# Substitutions in an antibody Fv modelled against a Dyadobacter Fur family protein

The target was a ferric uptake regulator (Fur) family protein from Dyadobacter. Its binding site lay mainly on two helices and the loop following the first.

Target sequence: MSIEEQILLYFDENNLRRSSKKILVAKYLTAYQTEVAAETLWIMIRQKRMNISIASVYQALKWLVDLGYATKILKGRKTLYQIKETTPLSN

Starting Fv: VH: EVQLQESGPSLVKPSQTLSLTCSVTGDSVSSGQWNWIRKFPGNKLEYMGYINKNGFIDYNPSLESRISITRDTSKNQYYLQLNSVTTEDTATYFCARSGSDLGLEYWGQGTTLTVSS VL: QAVVTQESALTTSPGETVTLTCRSSTGAITDDIYANWVQEKPDHLFTGLIGGTSNRIPGVPARFSGSLIGDKAALTITGAQTEDEAIYFCALSTVFTAVFGGGTKLTVL

Co-folded model of the target and the binder:
Amino acid sequence: MSIEEQILLYFDENNLRRSSKKILVAKYLTAYQTEVAAETLWIMIRQKRMNISIASVYQALKWLVDLGYATKILKGRKTLYQIKETTPLSN
Amino acid sequence: EVQLQESGPSLVKPSQTLSLTCSVTGDSVSSGQWNWIRKFPGNKLEYMGYINKNGFIDYNPSLESRISITRDTSKNQYYLQLNSVTTEDTATYFCARSGSDLGLEYWGQGTTLTVSS
Amino acid sequence: QAVVTQESALTTSPGETVTLTCRSSTGAITDDIYANWVQEKPDHLFTGLIGGTSNRIPGVPARFSGSLIGDKAALTITGAQTEDEAIYFCALSTVFTAVFGGGTKLTVL
Repeated sequence: MSIEEQILLYFDENNLRRSSKKILVAKYLTAYQTEVAAETLWIMIRQKRMNISIASVYQALKWLVDLGYATKILKGRKTLYQIKETTPLSN
Repeated sequence: EVQLQESGPSLVKPSQTLSLTCSVTGDSVSSGQWNWIRKFPGNKLEYMGYINKNGFIDYNPSLESRISITRDTSKNQYYLQLNSVTTEDTATYFCARSGSDLGLEYWGQGTTLTVSS
Repeated sequence: QAVVTQESALTTSPGETVTLTCRSSTGAITDDIYANWVQEKPDHLFTGLIGGTSNRIPGVPARFSGSLIGDKAALTITGAQTEDEAIYFCALSTVFTAVFGGGTKLTVL
């Protein structure tokens, strides 16, 4: 199940209105095979899609990290983000 | 050592669908980025699209209405489908692997497709 | 749509240092763009040289290096050898797509 499908399911299961900005950020984060800065992701999303604010990108990334879909990585002074692999089912 | 090999038809008629297979050894198609590139007569290269380890797929905008890239991890293969071909799709088609720095590291030998009546 | 421009041909001699360049019609190469270099030898034999603008692909001889010089990406061959005679393509890539240059024919006499 793709991260996009997982997020859509999360919204449906929790009776939440779907956030196109959160879905968009999650999708394009998966384009990166390693960690990426929020500003780099923001620039790339804007080149591909309609305008999105940097604040919305940060809010979406925080949300993805809080829910366990992404990890936050500190590298010197930079904060980077990486999509998390699907967690196997546990007992 | 990573090796890639293209296979498919050498001749396709206009309006038909081209289907190509890239067979991979020495690495998994679930790791890295797996690209399709073509070289036209006259030596122009065109990047066609990819599927990456996260399942992200993107296509050259000029092909987006006609192209599909998929993979089968059990066979360690990935595929190109190009619909509604014309004589302008005559080219040598290559599969190629990229790492996280997007370098086109390893290439297949290429397969030449002619689109002709 | 960006156009990627390379020298059409360059000539060098064994032992010399030669630099091939790659520029975008849109101006300087920004941090979100990777310059990638590939070598083509006869019978469609493609091999990768450089990814991520400056990362030498494993197995590529150390004489090949990638960099940014001014507004351009550059492939430098330090101490060219006769087997380096080939066509060299650059590709300017983002995580979404790539645009190839027209290729540089390098002759080593």

The first helix presented Lys27, Tyr28, Thr30 and Ala31, the loop Tyr32 to Thr34, and the second helix Met44 and Lys48. Binder residues are labelled heavy or light and numbered sequentially along each chain. All structures and outcomes were computed rather than measured, so every binding effect is a prediction.

## 1. Light p.Phe96Met

Light Phe96, in CDR-L3, rested against target Tyr28, Met44 and Lys48. The predicted consequence of p.Phe96Met was preserved binding, and the starting design remained the running best. Methionine reached the same residues, suggesting that a flexible hydrophobic chain could stand in for the ring.

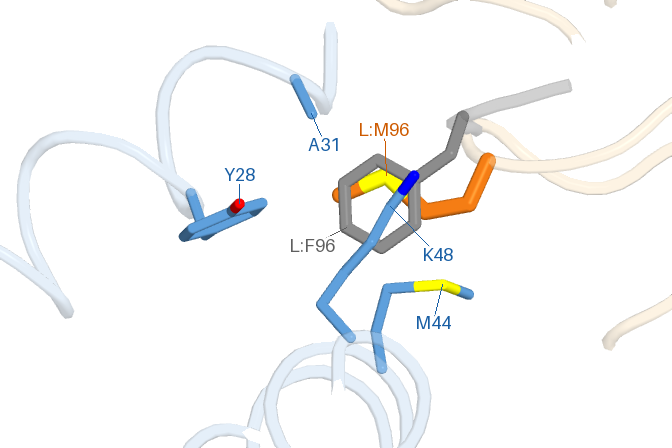
Light p.Phe96Met, with the old side chain gray, the new one orange, and target Tyr28, Ala31, Met44 and Lys48 blue. Each close-up shows one of several predicted models, with close polar atoms joined by dashes; the discussion ignores those that don't recur across predictions.

## 2. Heavy p.Asn54Tyr

Heavy Asn54, in CDR-H2, lay against target Thr30 and hydrogen-bonded to the backbone of Thr30 and Tyr32. In our computational screen, p.Asn54Tyr was predicted to strengthen binding, and it was carried forward.

Tyrosine contacted target Thr30, Gln33 and Ile83 and hydrogen-bonded to Glu85, which also gained a salt bridge with heavy Lys53. This longer reach may have outweighed the lost hydrogen bonds, including those from heavy Asn52 to target Ala31 and heavy Gly99 to target Gln33.

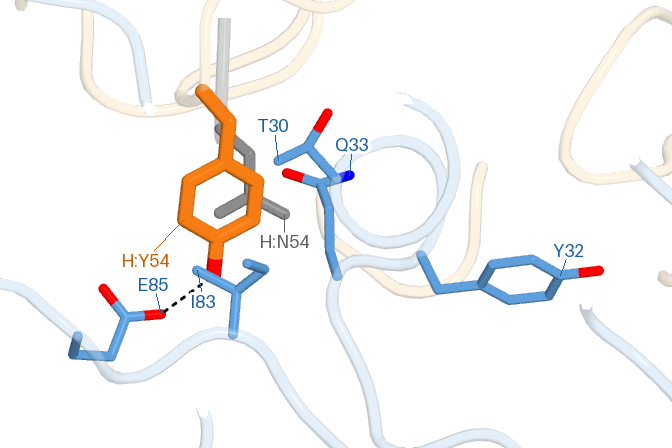
Heavy p.Asn54Tyr with target Thr30, Tyr32, Gln33, Ile83 and Glu85.

## 3. Light p.Phe96Met

With heavy Tyr54 in place, light Phe96 still touched target Tyr28, Met44 and Lys48. The p.Phe96Met variant was set against the running best, and its predicted binding was indistinguishable, so phenylalanine stayed. Methionine kept target Met44 and Lys48 but lost Tyr28, while the heavy Lys53 backbone gained a possibly compensating hydrogen bond to target Gln33.

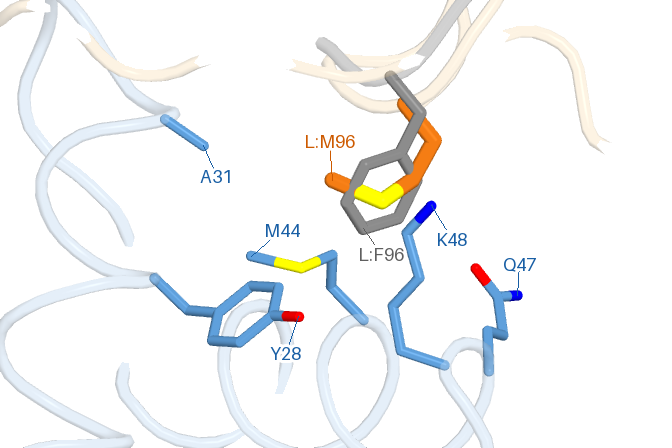
Light p.Phe96Met with target Tyr28, Ala31, Met44, Gln47 and Lys48.

## 4. Light p.Asp32Trp

Light Asp32, in CDR-L1, had no persistent target contact in the running best. The modelled consequence of p.Asp32Trp was strengthened binding, and the substitution was kept.

Tryptophan settled against target Ile43 and Met44, and heavy Asn52 regained its hydrogen bond to the target Ala31 backbone. A nonpolar side chain probably suited this hydrophobic helix face better than a carboxylate, which is costly to remove from water.

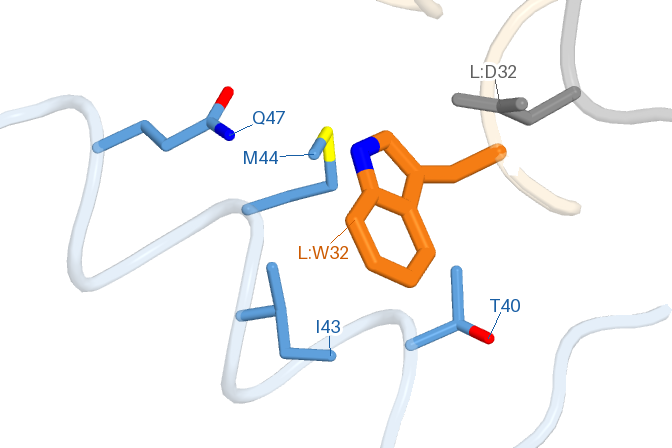
Light p.Asp32Trp with target Thr40, Ile43, Met44 and Gln47.

## 5. Heavy p.Tyr50Arg

Heavy Tyr50, in CDR-H2, only grazed target Ala31. Our screen predicted that p.Tyr50Arg would weaken binding greatly, and it was discarded. The complex could not be modelled with confidence, so contacts offered no explanation. Repulsion from target Lys48 and Arg49 was one possibility.

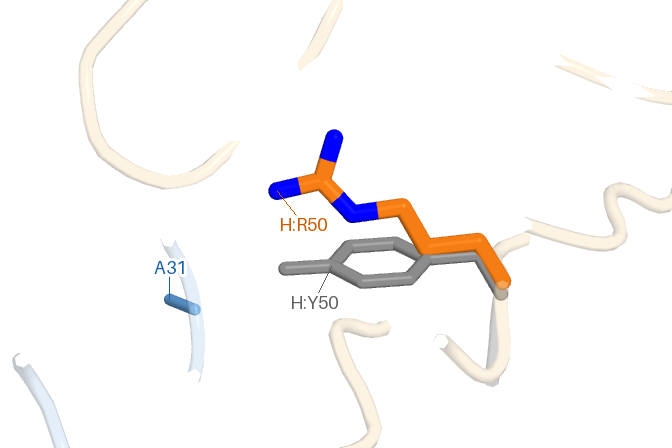
Heavy p.Tyr50Arg, superimposed on the earlier design's pose, with target Ala31.

## 6. Heavy p.Tyr50Val

The same heavy Tyr50, marginally in contact with target Ala31, was shortened to valine. Set against the running best, this variant was inferior in predicted binding and was dropped.

Valine found no lasting contact. Heavy Asn52 lost its bond to target Ala31, and heavy Phe56 lost touch with target Lys27, suggesting that tyrosine helped position its CDR-H2 neighbours in this pose.

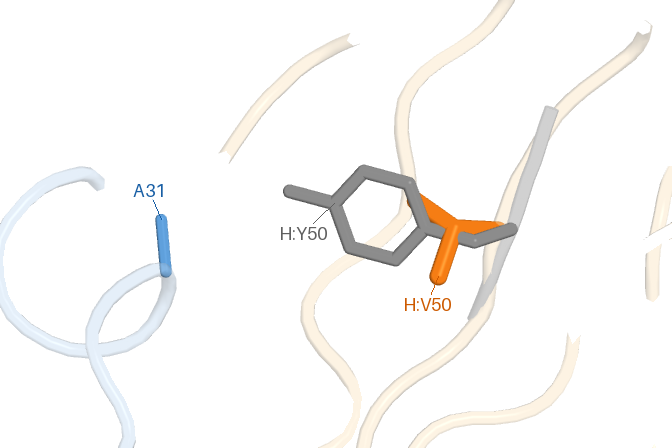
Heavy p.Tyr50Val with target Ala31.

## 7. Heavy p.Tyr54Asn

Heavy Tyr54 now lay against target Thr30, Ile83 and Glu85, hydrogen-bonding to the last. The computed consequence of the reversion p.Tyr54Asn was preserved binding, and tyrosine stayed.

Asparagine recovered its bonds to the backbone of target Thr30 and Tyr32. With light Trp32 present, these seemed about as useful as the ring's wider reach. The contacts did not clearly explain why tyrosine's earlier advantage had faded.

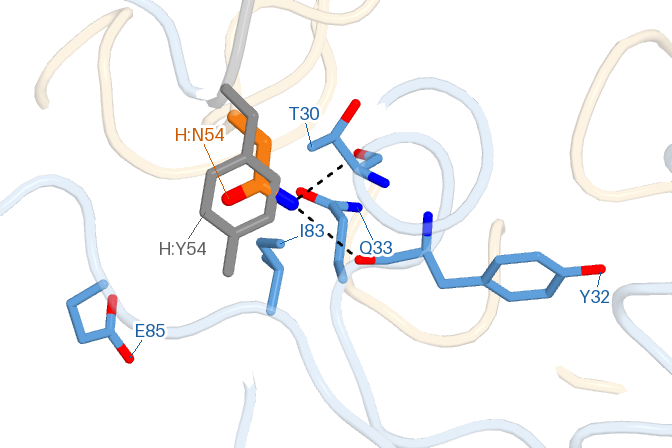
Heavy p.Tyr54Asn with target Thr30, Tyr32, Gln33, Ile83 and Glu85.

## 8. Light p.Val95Ile

Light Val95, in CDR-L3, sat against target Ala31 and Tyr32. In our screen, p.Val95Ile was predicted to leave binding essentially unchanged, and it was not adopted. Isoleucine kept target Tyr32 and exchanged Ala31 for Met44, apparently an even trade of hydrophobic contacts.

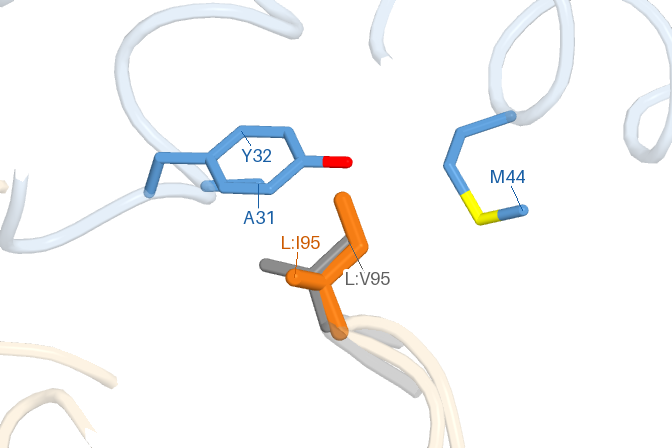
Light p.Val95Ile with target Ala31, Tyr32 and Met44.

## 9. Heavy p.Tyr50Asp

Heavy Tyr50, which just brushed target Ala31, was replaced with aspartate. Compared with the running best, the variant was indistinguishable in predicted binding, so tyrosine remained.

The Fv adopted a different pose, in which heavy Asp50 formed salt bridges with target Lys48 and Arg49. These may have compensated for the missing ring in a way that valine and arginine could not.

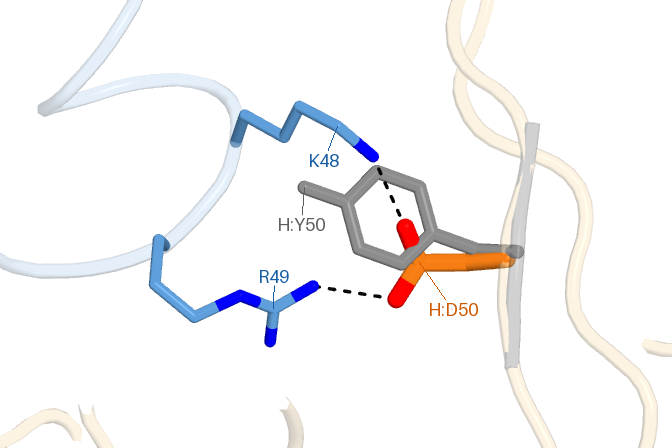
Heavy p.Tyr50Asp with target Lys48 and Arg49, the old binder superimposed on the new pose.

## 10. Heavy p.Gly99His

Heavy Gly99, in CDR-H3, made only slight contact with target Gln33. The predicted consequence of p.Gly99His was greatly weakened binding, and glycine was retained.

Histidine hydrogen-bonded to target Gln33, but heavy Ser100 lost its contact with that residue. The loop may have needed glycine's small size or backbone freedom more than an added bond.

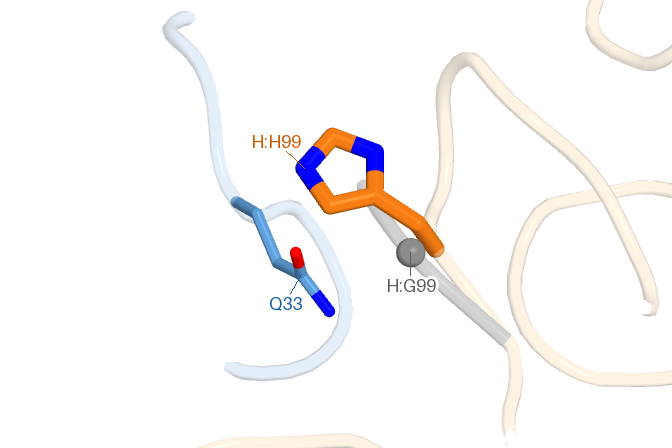
Heavy p.Gly99His with target Gln33, the old binder superimposed on the new pose.

## 11. Heavy p.Ser98Pro / light p.Val95Ile / light p.Phe96Tyr

Heavy Ser98, in CDR-H3, skimmed target Gln33. Light Val95 contacted target Ala31 and Tyr32, and light Phe96 met target Tyr28, Met44 and Lys48. Our screen predicted that the three substitutions would weaken binding sharply, and none was kept.

No reliable pose emerged. Light p.Val95Ile had been neutral alone, so proline's rigidity or tyrosine's added hydroxyl seemed likelier causes, though neither was isolated.

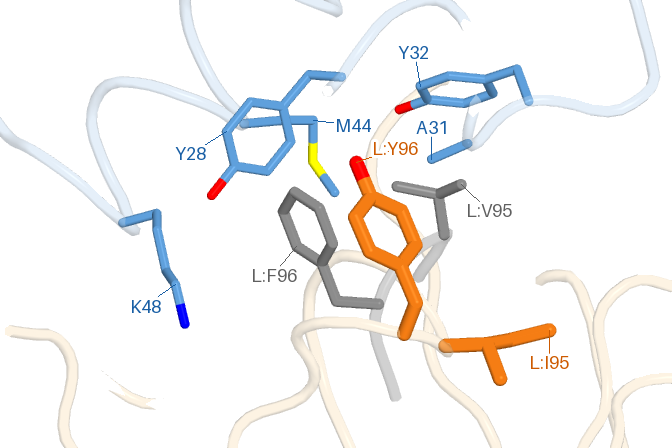
Light p.Phe96Tyr/p.Val95Ile with target Tyr28, Ala31, Tyr32, Met44 and Lys48.

## 12. Heavy p.Tyr54Asn / heavy p.Ser100Asp / light p.Val95Pro

Heavy Tyr54 contacted target Thr30, Ile83 and Glu85; heavy Ser100, in CDR-H3, met target Gln33 and Thr34; and light Val95 touched target Ala31 and Tyr32. Set against the running best, the combined variant was far inferior in predicted binding and was rejected.

Asparagine restored its bonds to the target backbone, aspartate kept only target Thr34, and proline retained valine's partners. Light Trp32 and Phe96 gained target Thr40 and Tyr32, respectively, while heavy Lys53 lost its salt bridge to target Glu85. Because the reversion alone had been neutral, the added negative charge or a constrained CDR-L3 may have contributed.

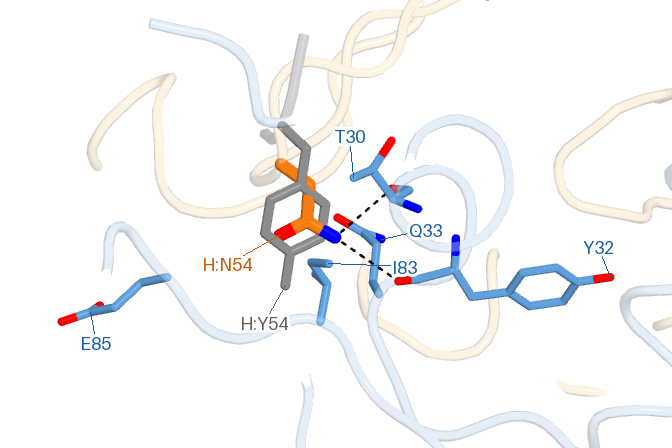
Heavy p.Tyr54Asn with target Thr30, Tyr32, Gln33, Ile83 and Glu85.

## 13. Heavy p.Gly55Glu/p.Asp58Ser/p.Ser100Lys

In CDR-H2, heavy Gly55 had no stable target contact and heavy Asp58 formed a salt bridge with target Lys48. Heavy Ser100 lay against target Gln33 and Thr34. The predicted consequence of substituting all three was strengthened binding, and this variant became the running best.

Glutamate made no lasting contact, serine only grazed target Lys48, and lysine kept target Gln33 and Thr34. These contacts did not explain the gain. Lysine's longer chain might have covered the target loop better, but no substitution could be credited alone.

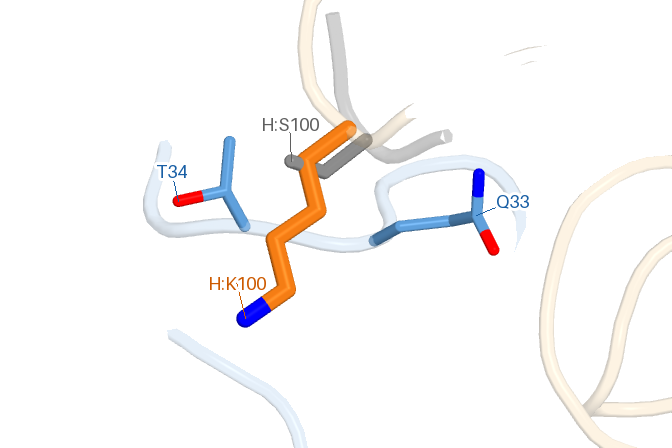
Heavy p.Ser100Lys with target Gln33 and Thr34.

## 14. Light p.Thr94Ile/p.Val95Ile/p.Phe96His

Light Thr94, Val95 and Phe96, all in CDR-L3, converged on target Met44. The valine also touched target Ala31 and Tyr32, and the phenylalanine target Tyr28 and Lys48. In our screen, the substitutions were predicted to weaken binding greatly and were discarded.

All those contacts persisted, histidine added a hydrogen bond to the target Met44 backbone, and light Trp32 reached target Thr40. The contacts thus left the loss unexplained. Burial of a polar imidazole or crowding by the isoleucines was possible.

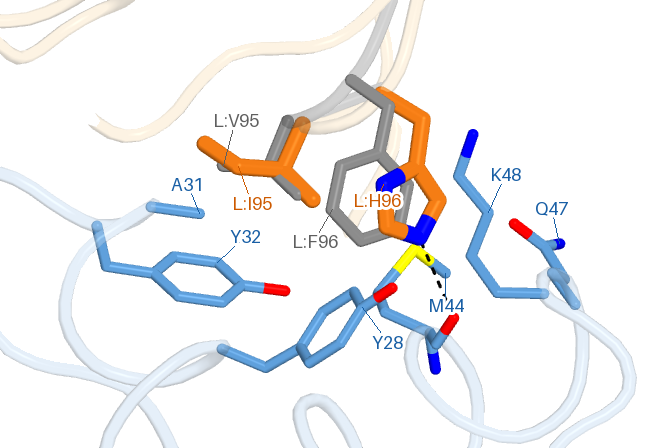
Light p.Phe96His/p.Val95Ile with target Tyr28, Ala31, Tyr32, Met44, Gln47 and Lys48.

## 15. Heavy p.Asn52Lys

Heavy Asn52, in CDR-H2, hydrogen-bonded to the backbone of target Thr30. Against the running best, the p.Asn52Lys variant was far inferior in computed binding, and asparagine stayed. The Fv could not be placed confidently. A long, charged side chain plausibly did not fit where the short amide had met the target backbone.

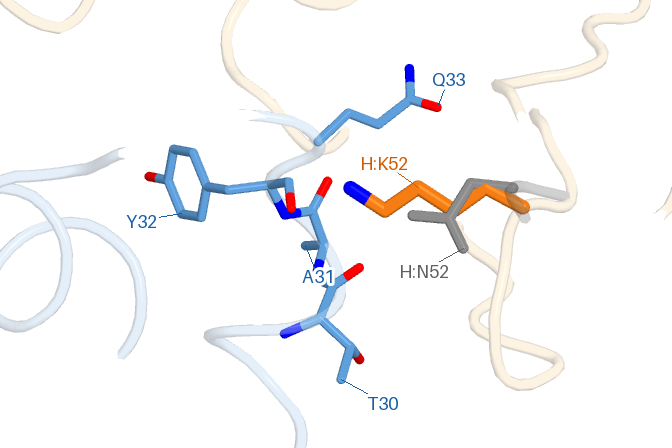
Heavy p.Asn52Lys, superimposed on the earlier design's pose, with target Thr30, Ala31, Tyr32 and Gln33.

## 16. Light p.Trp32Ile

Light Trp32 covered target Ile43 and Met44. The modelled consequence of p.Trp32Ile was preserved binding, and tryptophan was retained. Isoleucine covered the same pair, suggesting that hydrophobic character mattered more here than an aromatic ring.

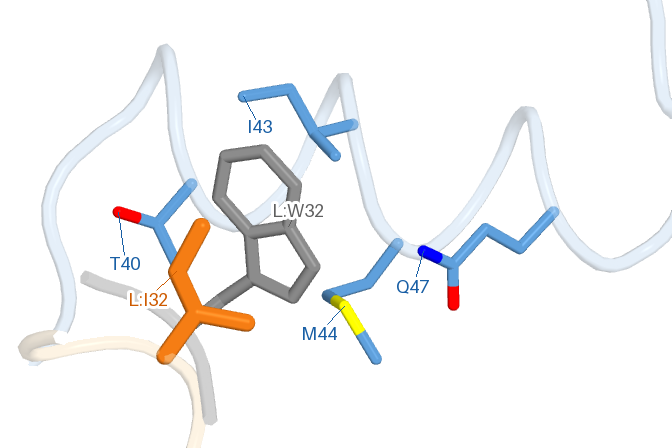
Light p.Trp32Ile with target Thr40, Ile43, Met44 and Gln47.

## 17. Heavy p.Gly32Ser/p.Gln33Asn/p.Ser98Tyr

Heavy Gln33, in CDR-H1, hydrogen-bonded through its backbone to target Gln33, which heavy Gly32 and Ser98 only brushed. Our screen predicted that the three substitutions would weaken binding, and they were not adopted.

Each new residue made only glancing contact with target Gln33, and the hydrogen bond disappeared. Its loss may have caused the decline, but could not be traced to one substitution.

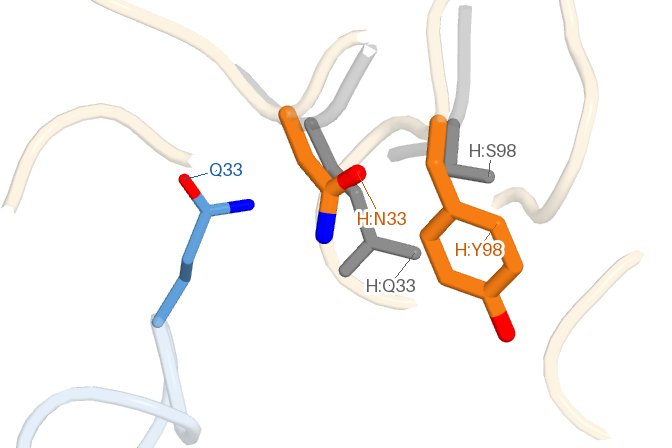
Heavy p.Gln33Asn/p.Ser98Tyr with target Gln33.

## Final design and target preferences

Variant 13 was the overall best, carrying heavy p.Asn54Tyr/p.Gly55Glu/p.Asp58Ser/p.Ser100Lys and light p.Asp32Trp. It was predicted to bind far better than the starting design, and its interface was modelled with confidence.

Final Fv: VH: EVQLQESGPSLVKPSQTLSLTCSVTGDSVSSGQWNWIRKFPGNKLEYMGYINKYEFISYNPSLESRISITRDTSKNQYYLQLNSVTTEDTATYFCARSGKDLGLEYWGQGTTLTVSS VL: QAVVTQESALTTSPGETVTLTCRSSTGAITDWIYANWVQEKPDHLFTGLIGGTSNRIPGVPARFSGSLIGDKAALTITGAQTEDEAIYFCALSTVFTAVFGGGTKLTVL

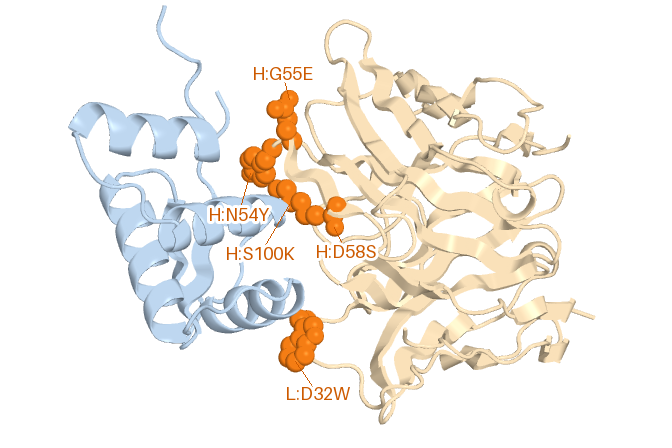
The final complex, with the target pale blue, the binder pale orange and side chains that differ from the start as orange spheres.

On the light chain, the predictions favored hydrophobic cover around target Met44. Tryptophan or isoleucine suited position 32, valine or isoleucine position 95, and phenylalanine or methionine position 96, with light Thr94 completing the cluster.

On the heavy chain, they favored a short amide at 52 for the target Thr30 backbone, beside Phe56, whose ring lay along the first helix and was never varied. Tyrosine at heavy 54 reached target Ile83, although asparagine matched it in a later background. Target Gln33 was held by the backbones of heavy Gln33 and Gly99 and flanked by heavy Lys100, which was favored as a set with heavy Glu55 and Ser58.

The predictions argued against lysine at heavy 52, histidine at heavy 99, and arginine or valine at heavy 50. They also disfavored the combinations that put proline in CDR-H3 or CDR-L3, placed a more polar ring at light 96, or cost CDR-H1 its backbone hydrogen bond. Overall, they favored covering the target's nonpolar helix surface while preserving the close backbone fit around its loop.